Student: How does a small protein hold on to a site that mixes charged side chains, exposed loop backbone and a few nonpolar patches? The target is a protein from Alloactinosynnema sp. L-07, classed under "Lysophospholipase L1 and related esterases", and the binder is an 83-residue minibinder.

Target sequence: MRYLALGDSVTSGEGVLADQSYPHRLAALWRDSGCDVELSNVAVTGYKSADVVSDELPAAATFKPTLATLMVGGNDVANGVGVEEYRGNVRTILRGLTDAGATVVTISQQFWDRTPVGEGYGTREELTAKRTEFDAVLIAEGRAVGATHVDLRQVFEEQAEKQMWLDDELHPTAAAYDEWAAALVKAVADPCEK

Starting binder: ELDLSFLDEREQKILRKQYRRFKKAGRKSKEIFLRLSRLVRYFSKSHLNRNRKDLSDEEYRELKEKFEEIFRRLEDLFRRLNR

The predicted pose of the binder on its target:
């Protein structure tokens, strides 16, 4: 299995060790079940959907993933990117991944808007509404190319209530990523059992 | 004080709030210092990553040096407040 992970800081694992990020933890869970997994985590801290198009998506042509995960949109919302621009970028990413032959998994945004630092980007009501609107776009564009969407919002809600963020009061802890990976391994069929 | 002009207005507001808390905390402000340092690191990394294509190599180095200077000034203030 060739696993390409695309996204931003919550995929690259900003503030934790690289092997504590959710893509690394997910790959470790599959390896523990006997799967031969090659992971390429091309996520970059701070990236918006447009940056994923220009700087991450090209890796699909060289890495030739059999599976890809996409979690992106928080920085789009935080930086005032319009929903139609986001839609176009997501469409480009998803089509590029499916054209490369990958099974695609899309993941809803984590609840960065619930953090103390996240409040600096707008009211909770505004940010939650925008995040929800952008998630709906990701889901719809994913459906159009046959991607599987994994809805982790119940996990994110519980983690927000437990304040499972780093000392920066913005980014998830390593323990939070463990829980994301555990939910993902349940939602995505083990590739080595096929 | 701190030159944050290369960051967007919301990031500047967030960092200036944490910086004021840090200065008011006085001694034993290690948690606030670490939070501020992590946020400066995150915002600077995000800014540099998103804008890398629009920067010459020299502009990139100049911005990195500005961020490193902020870290040095925070570190110096932390030492003074805890001595």
């Amino acid at each position: 299995m060739r696993y390409l992970a695309l996204g931003d800081s919550v995929t690259s694992g900003e503030g934790v060790l690289a092997d504590q990020s959710y893509p690394h933890r997910l790959a470790a869970l599959w390896r523990d079940s006997g799967c031969d997994v090659e992971l390429s985590n091309v996520a970059v801290t701070g990236y918006k959907s447009a940056d994923v198009v220009s700087d991450e998506l090209p890796a699909a042509a060289t890495f030739k993933p059999t599976l890809a995960t996409l979690m992106v949109g928080g920085n789009d919302v935080a930086n005032g990117v319009g929903v139609e621009e986001y839609r176009g970028n997501v469409r480009t990413i998803l089509r590029g991944l499916t054209d490369a032959g990958a099974t695609v998994v899309t993941i809803s945004q984590q609840f960065w808007d619930r953090t103390p630092v996240g409040e600096g980007y707008g009211t909770r009501e505004e940010l939650t509404a925008k995040r929800t609107e952008f998630d709906a776009v990701l889901i719809a564009e994913g459906r159009a190319v046959g991607a599987t969407h994994v809805d982790l919002r119940q996990v994110f809600e519980e983690q927000a209530e437990k304040q499972m963020w780093l000392d920066d009061e913005l980014h998830p802890t390593a323990a939070a990523y463990d829980e994301w990976a555990a939910a993902l391994v349940k939602a995505v069929a083990d590739p080595c059992e096929k | 004080e701190l030159d944050l002009s290369f960051l967007d207005e919301r990031e500047q507001k967030i960092l200036r709030k944490q910086y004021r808390r840090f200065k008011k905390a006085g001694r034993k402000s290690k948690e606030i210092f670490l939070r501020l340092s992590r946020l400066v690191r995150y915002f600077s990394k995000s800014h540099l990553n998103r804008n890398r294509k629009d920067l010459s190599d020299e502009e990139y180095r100049e911005l990195k040096e500005k961020f490193e200077e902020i870290f040095r000034r925070l570190e110096d203030l932390f030492r003074r407040l805890n001595r």

Tutor: Each surface needs its own partner, since polar groups that lose their water need something in return. The binder's first helix lies against target G120 and Y121, while its second runs from target D168 and E169, past the T45 loop, to D55. Every structure and binding outcome here is computed, and none has been measured.

Student: Suppose R50G were introduced into the starting binder. What would happen to its binding?

Tutor: It would likely weaken a great deal. Binder R50, on the second helix, hydrogen-bonds to the backbone of target G46 and rests against G46 and K48, despite sharing K48's positive charge. Glycine makes only a backbone hydrogen bond to K48. Losing the side chain probably costs more than removing the repulsion saves, and glycine may also loosen the helix.

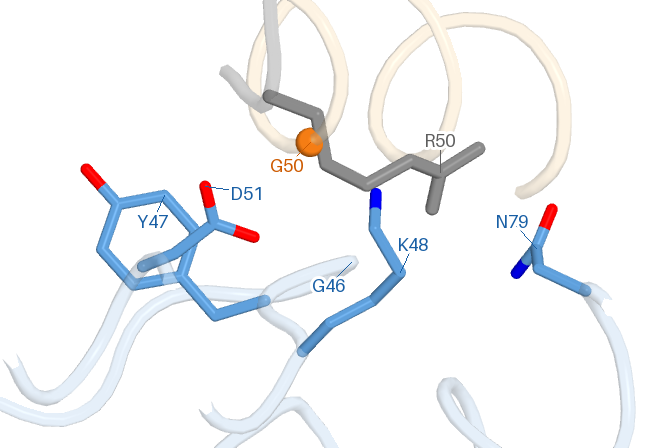
R50G near target G46, Y47, K48 and D51, with the old side chain gray, the new residue orange and target residues blue. Only one of the repeated predictions is pictured each time, with dashes for its possible hydrogen bonds; the text follows the consensus of the predictions, so the two can differ.

Student: How is the thermodynamic favourability of binding affected by K53R?

Tutor: It is predicted to be essentially unaffected. Binder K53, on the second helix, hydrogen-bonds to target S54 and forms a salt bridge with D55. Arginine keeps the bond to S54 and pairs with target D51 instead, apparently an even trade. The starting design stays the current lead.

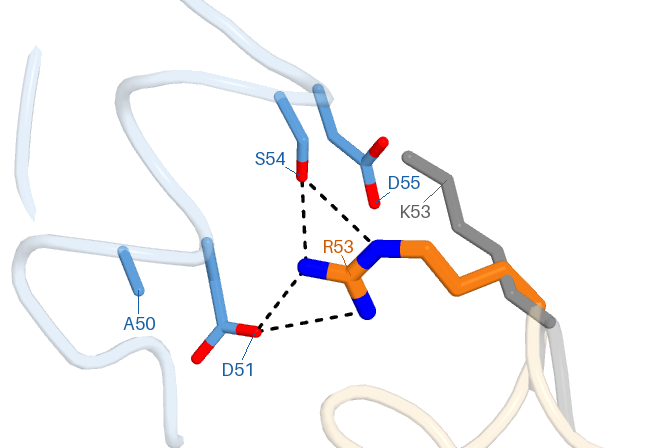
K53R with target D51, S54 and D55.

Student: Is S46D a good or bad idea for binding?

Tutor: Bad, by the prediction: affinity drops sharply. Binder S46, also on the second helix, only grazes target T45 and G46, yet the aspartate mutant has no reliable modelled placement. A larger, charged group may be hard to accommodate so close to the loop's backbone.

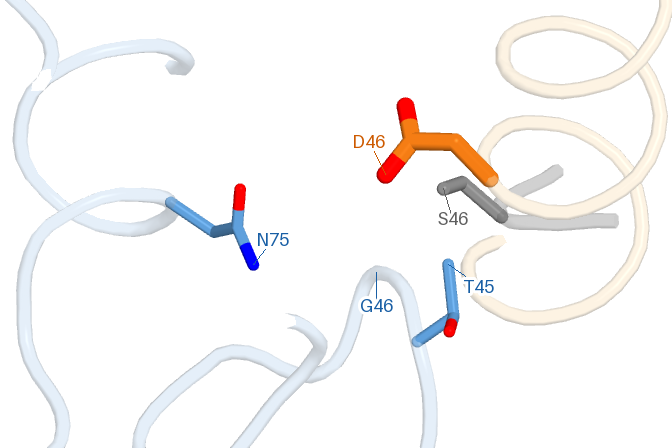
S46D with target T45, G46 and N75.

Student: What does R50Y do to the strength of the complex?

Tutor: It is expected to weaken it greatly. Arginine's contacts with target G46 and K48 give way to an arrangement too uncertain to read. Perhaps a rigid ring cannot follow the loop as a flexible chain does. Together with the glycine result, this suggests that neither emptying the position nor filling it with bulk replaces arginine.

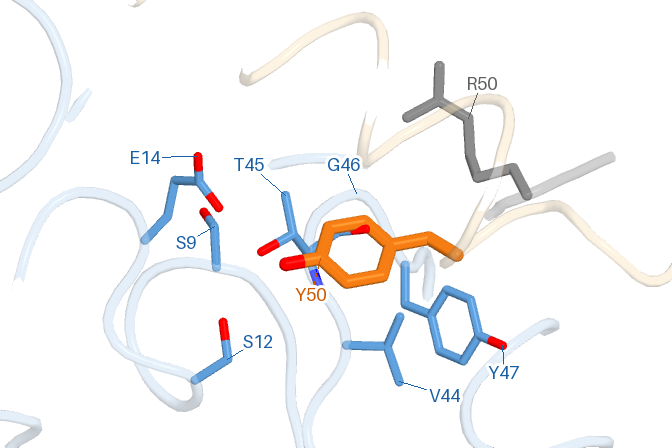
R50Y laid onto the earlier design's pose, with target E14, V44, T45, G46 and Y47.

Student: Suppose we introduce R10K. What happens to binding?

Tutor: It would likely improve. Binder R10, on the first helix, lies against target Y121. Lysine keeps that contact and adds a hydrogen bond to the Y121 backbone, while binder E11 also comes to rest on Y121. The slimmer side chain may let this helix settle more snugly. The R10K mutant becomes the current lead.

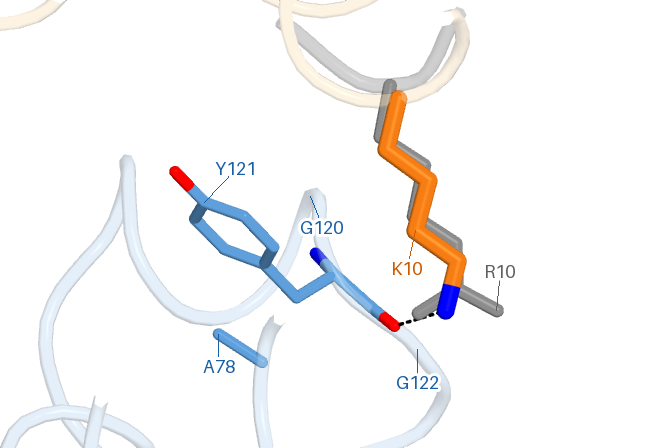
R10K with target A78, G120 and Y121.

Student: With K10 in place, how does R50G affect the favourability of binding?

Tutor: It goes down steeply in the prediction. Arginine's hydrogen bond and packing at the target loop are replaced by a faint brush with G46, K48 and D51. Binder Y42 gains a hydrogen bond to target N75, but binder E11, R35 and Y42 lose contact with target Y121, D168 and E14 respectively. The disturbance seems to spread across the interface.

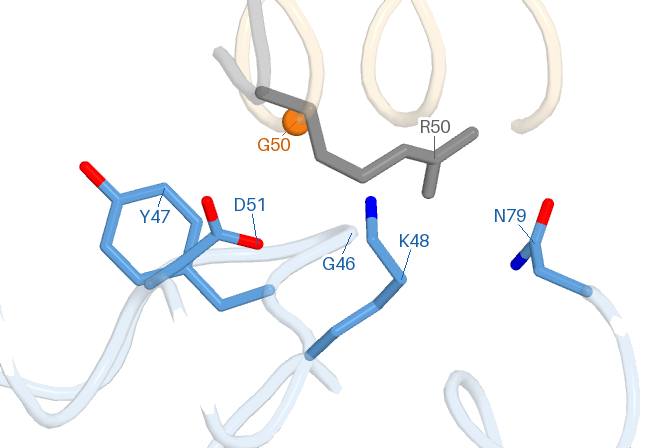
R50G in the K10 binder, with target G46, K48 and D51.

Student: And I14A, good idea or bad?

Tutor: Bad, with a large predicted drop in binding. Binder I14, on the first helix, sits against target G120 and Y121, whereas alanine hardly reaches V117 and Y121. Binder K10 loses its hydrogen bond to Y121 and E11 loses its contact there, although binder Q18 now meets target V117. Isoleucine's nonpolar bulk probably seats this helix on the target.

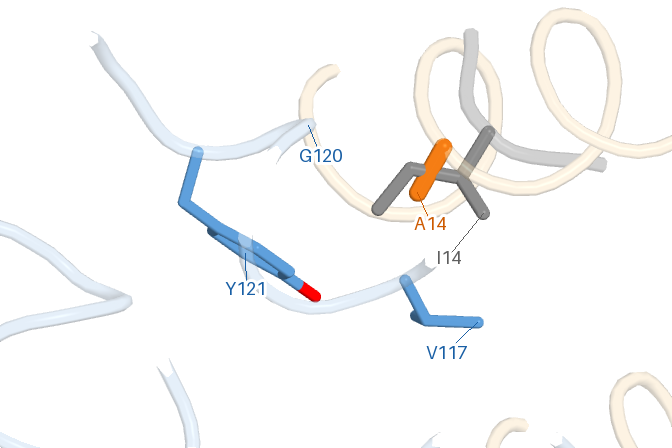
I14A with target V117, G120 and Y121.

Student: What does Y42E do to the strength of the complex?

Tutor: It is predicted to weaken it severely. Binder Y42, midway along the second helix, nestles among target E14, T45, L170 and H171. With glutamate, no dependable bound position emerges. The mutation removes a broad aromatic surface and brings a negative charge near target E14, and either could matter.

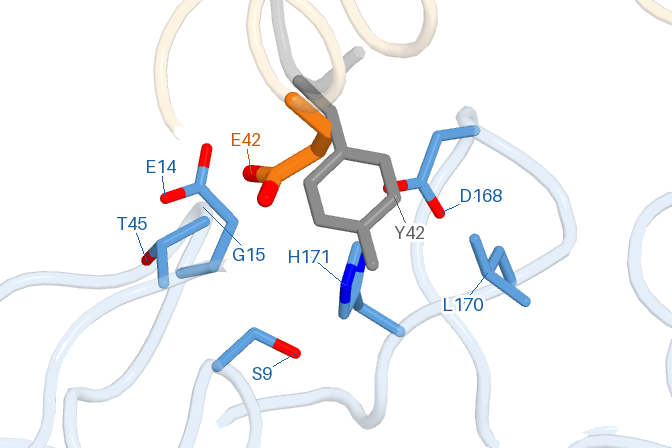
Y42E laid onto the earlier design's pose, with target E14, T45, D168, L170 and H171.

Student: Suppose it were the opposite charge, Y42K. What would happen?

Tutor: Binding would probably weaken drastically, and again the modelled placement is unreliable. Lysine could in principle pair with target E14, but it lacks the flat face that tyrosine offers T45, L170 and H171. Since both charges fare poorly, the likelier explanation is the missing ring, or the cost of burying any charge here.

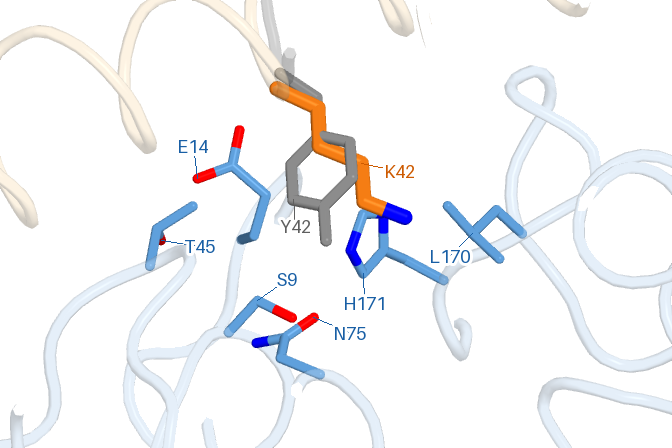
Y42K laid onto the earlier design's pose, with target E14, T45, L170 and H171.

Student: How is the favourability of binding affected by I14V?

Tutor: It is computed to go down, though less than with alanine. Valine still touches target G120 and Y121, as isoleucine does, but binder K10 loses its hydrogen bond to Y121 and E11 loses its contact. Being one carbon shorter seems enough to shift the neighbours, even with the branching preserved.

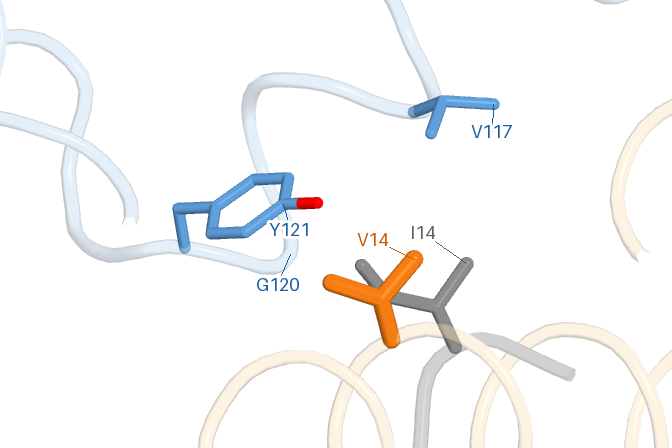
I14V with target V117, G120 and Y121.

Student: Is a larger residue, I14Y, a good or bad idea?

Tutor: Bad, as modelled: binding drops heavily. Tyrosine leaves target G120 and Y121 for P116 and V117, and hydrogen-bonds to E169. Meanwhile binder E11 comes off target Y121, binder L39 comes off target D168, and binder R50 loses its bond to target G46. The ring finds new partners, but apparently at the expense of the overall fit.

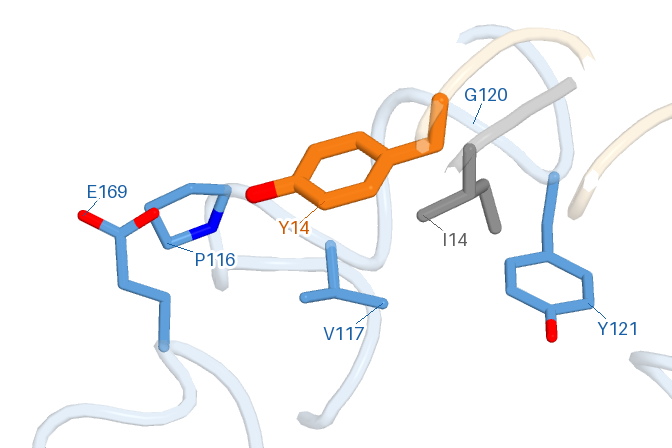
I14Y with target P116, V117, G120, Y121 and E169.

Student: What does R50D do to the strength of the complex?

Tutor: It weakens it greatly, according to the prediction, and leaves no trustworthy pose. Aspartate might seem a natural partner for target K48, but it is short, cannot donate arginine's hydrogen bond to G46, and would lie near the acidic target D51. With glycine and tyrosine also faring poorly, arginine's reach and hydrogen bonding probably matter more than its charge mismatch with K48.

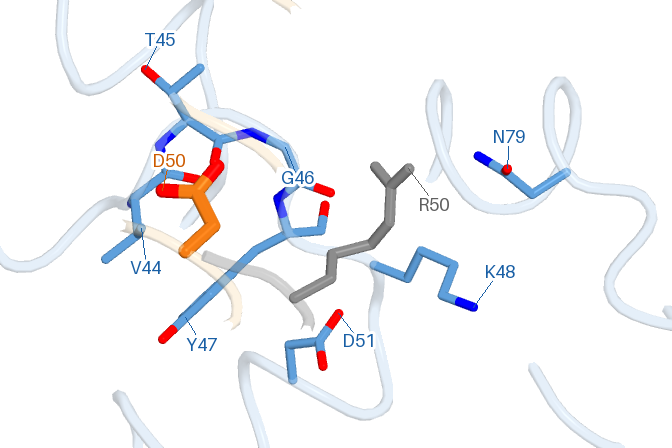
R50D laid onto the earlier design's pose, with target G46, Y47, K48 and D51.

Student: Suppose F43M were introduced. What would happen to binding?

Tutor: It would likely improve a great deal. Its own contacts don't explain why, since phenylalanine and methionine at this second-helix position both just skim target Y121. Elsewhere, binder K10 moves from target Y121 to N79 and binder E11 leaves Y121, while binder R35 gains target P116 and binder R38 gains target V117. Binder S46 now hydrogen-bonds to the target G46 backbone, and R50 no longer does. A flexible methionine may let the helices reseat. The mutant with K10 and M43 becomes the current lead.

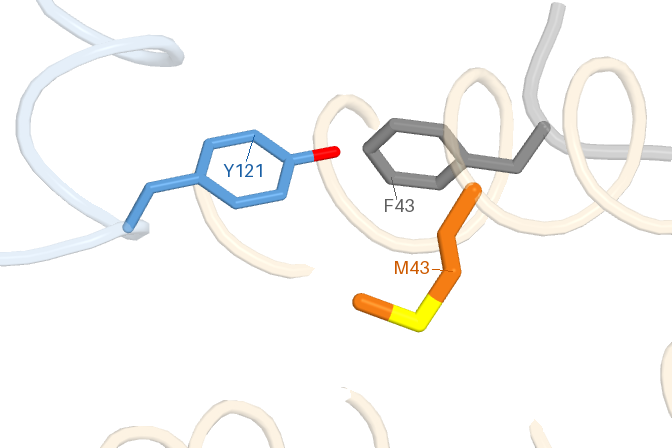
F43M with target Y121.

Student: In this background, how does I14A affect the favourability of binding?

Tutor: It is predicted to fall a long way. Binder I14 now rests on target Y121 alone, and alanine keeps no stable contact. Binder K10 comes off target N79, and the bond to the target G46 backbone passes from binder S46 back to R50. The new arrangement seems to depend on isoleucine too.

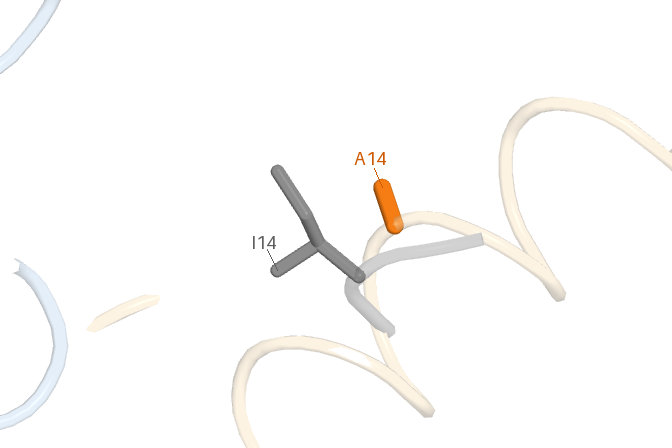
I14A with the old binder laid onto the new pose, and no target residue close enough to be drawn.

Student: What about the charge reversal K53E, good idea or bad?

Tutor: Neither, really. Predicted binding holds steady. Lysine's hydrogen bond to target S54 and salt bridge with D55 disappear, and glutamate sits near the like-charged D55. The contacts alone would suggest a loss, but water may screen the charges at this end of the interface. That would also fit the neutral K53R result. The current lead keeps lysine.

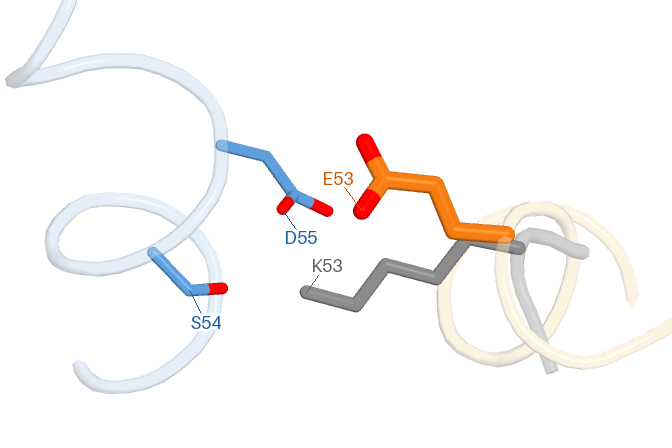
K53E with target S54 and D55.

Student: What does R38Q do to the strength of the complex?

Tutor: Nothing notable is predicted. Binder R38, on the second helix, touches target V117, D168 and E169, hydrogen-bonds to the D167 backbone and forms a salt bridge with E169. Glutamine keeps only the packing against V117 and D168. Those polar bonds may barely repay the cost of shedding water. The current lead keeps arginine.

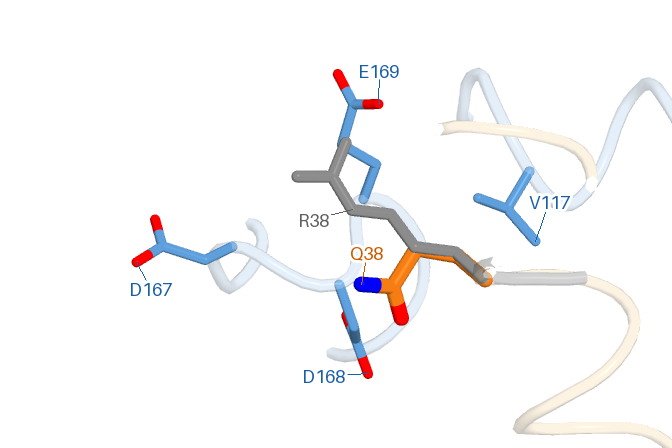
R38Q with target V117, D167, D168 and E169.

Student: Suppose I14M were introduced. What would happen to binding?

Tutor: It would probably weaken markedly. Unlike isoleucine, methionine holds no lasting contact with target Y121 or anything else on the target. As with alanine, binder K10 leaves target N79 and binder R50 takes over S46's bond to target G46. Smaller, larger and more flexible replacements all lose ground, which points to isoleucine's particular shape.

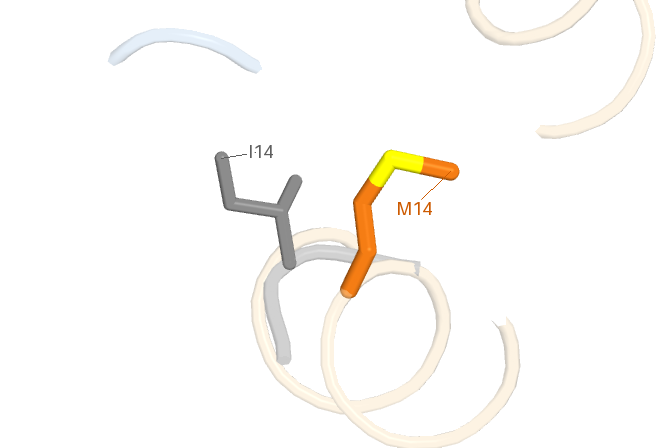
I14M with the old binder laid onto the new pose, and no target residue close enough to be drawn.

Student: Which design comes out best overall?

Tutor: The one carrying R10K and F43M. It is predicted to bind far better than the start, and its interface is modelled with confidence.

Final binder: ELDLSFLDEKEQKILRKQYRRFKKAGRKSKEIFLRLSRLVRYMSKSHLNRNRKDLSDEEYRELKEKFEEIFRRLEDLFRRLNR

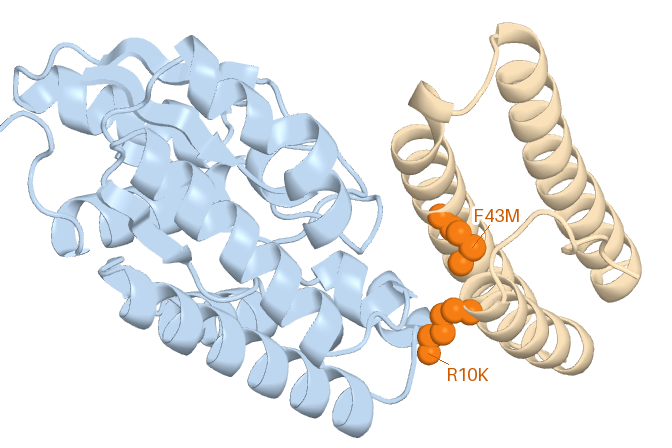
The final complex, with the target pale blue, the binder pale orange and the side chains changed by R10K and F43M as orange spheres.

Student: So what does this target want from a binder?

Tutor: The predictions favor a branched, nonpolar isoleucine at binder position 14 against target Y121, an aromatic tyrosine at 42 among target T45, L170 and H171, and a long arginine at 50 along the target loop from G46 to K48. Those positions appear to carry the interface. Around them, the predictions favor lysine over arginine at binder position 10, methionine over phenylalanine at 43, and a small, neutral serine at 46 beside the target's backbone.

The salt bridges from binder positions 38 and 53 look dispensable, at least one at a time. The changes to avoid are resizing or unbranching position 14, putting a charge at 42 or an aspartate at 46, and replacing R50 with glycine, tyrosine or aspartate. At this site, predicted binding seems to depend more on close fit than on matching every charge.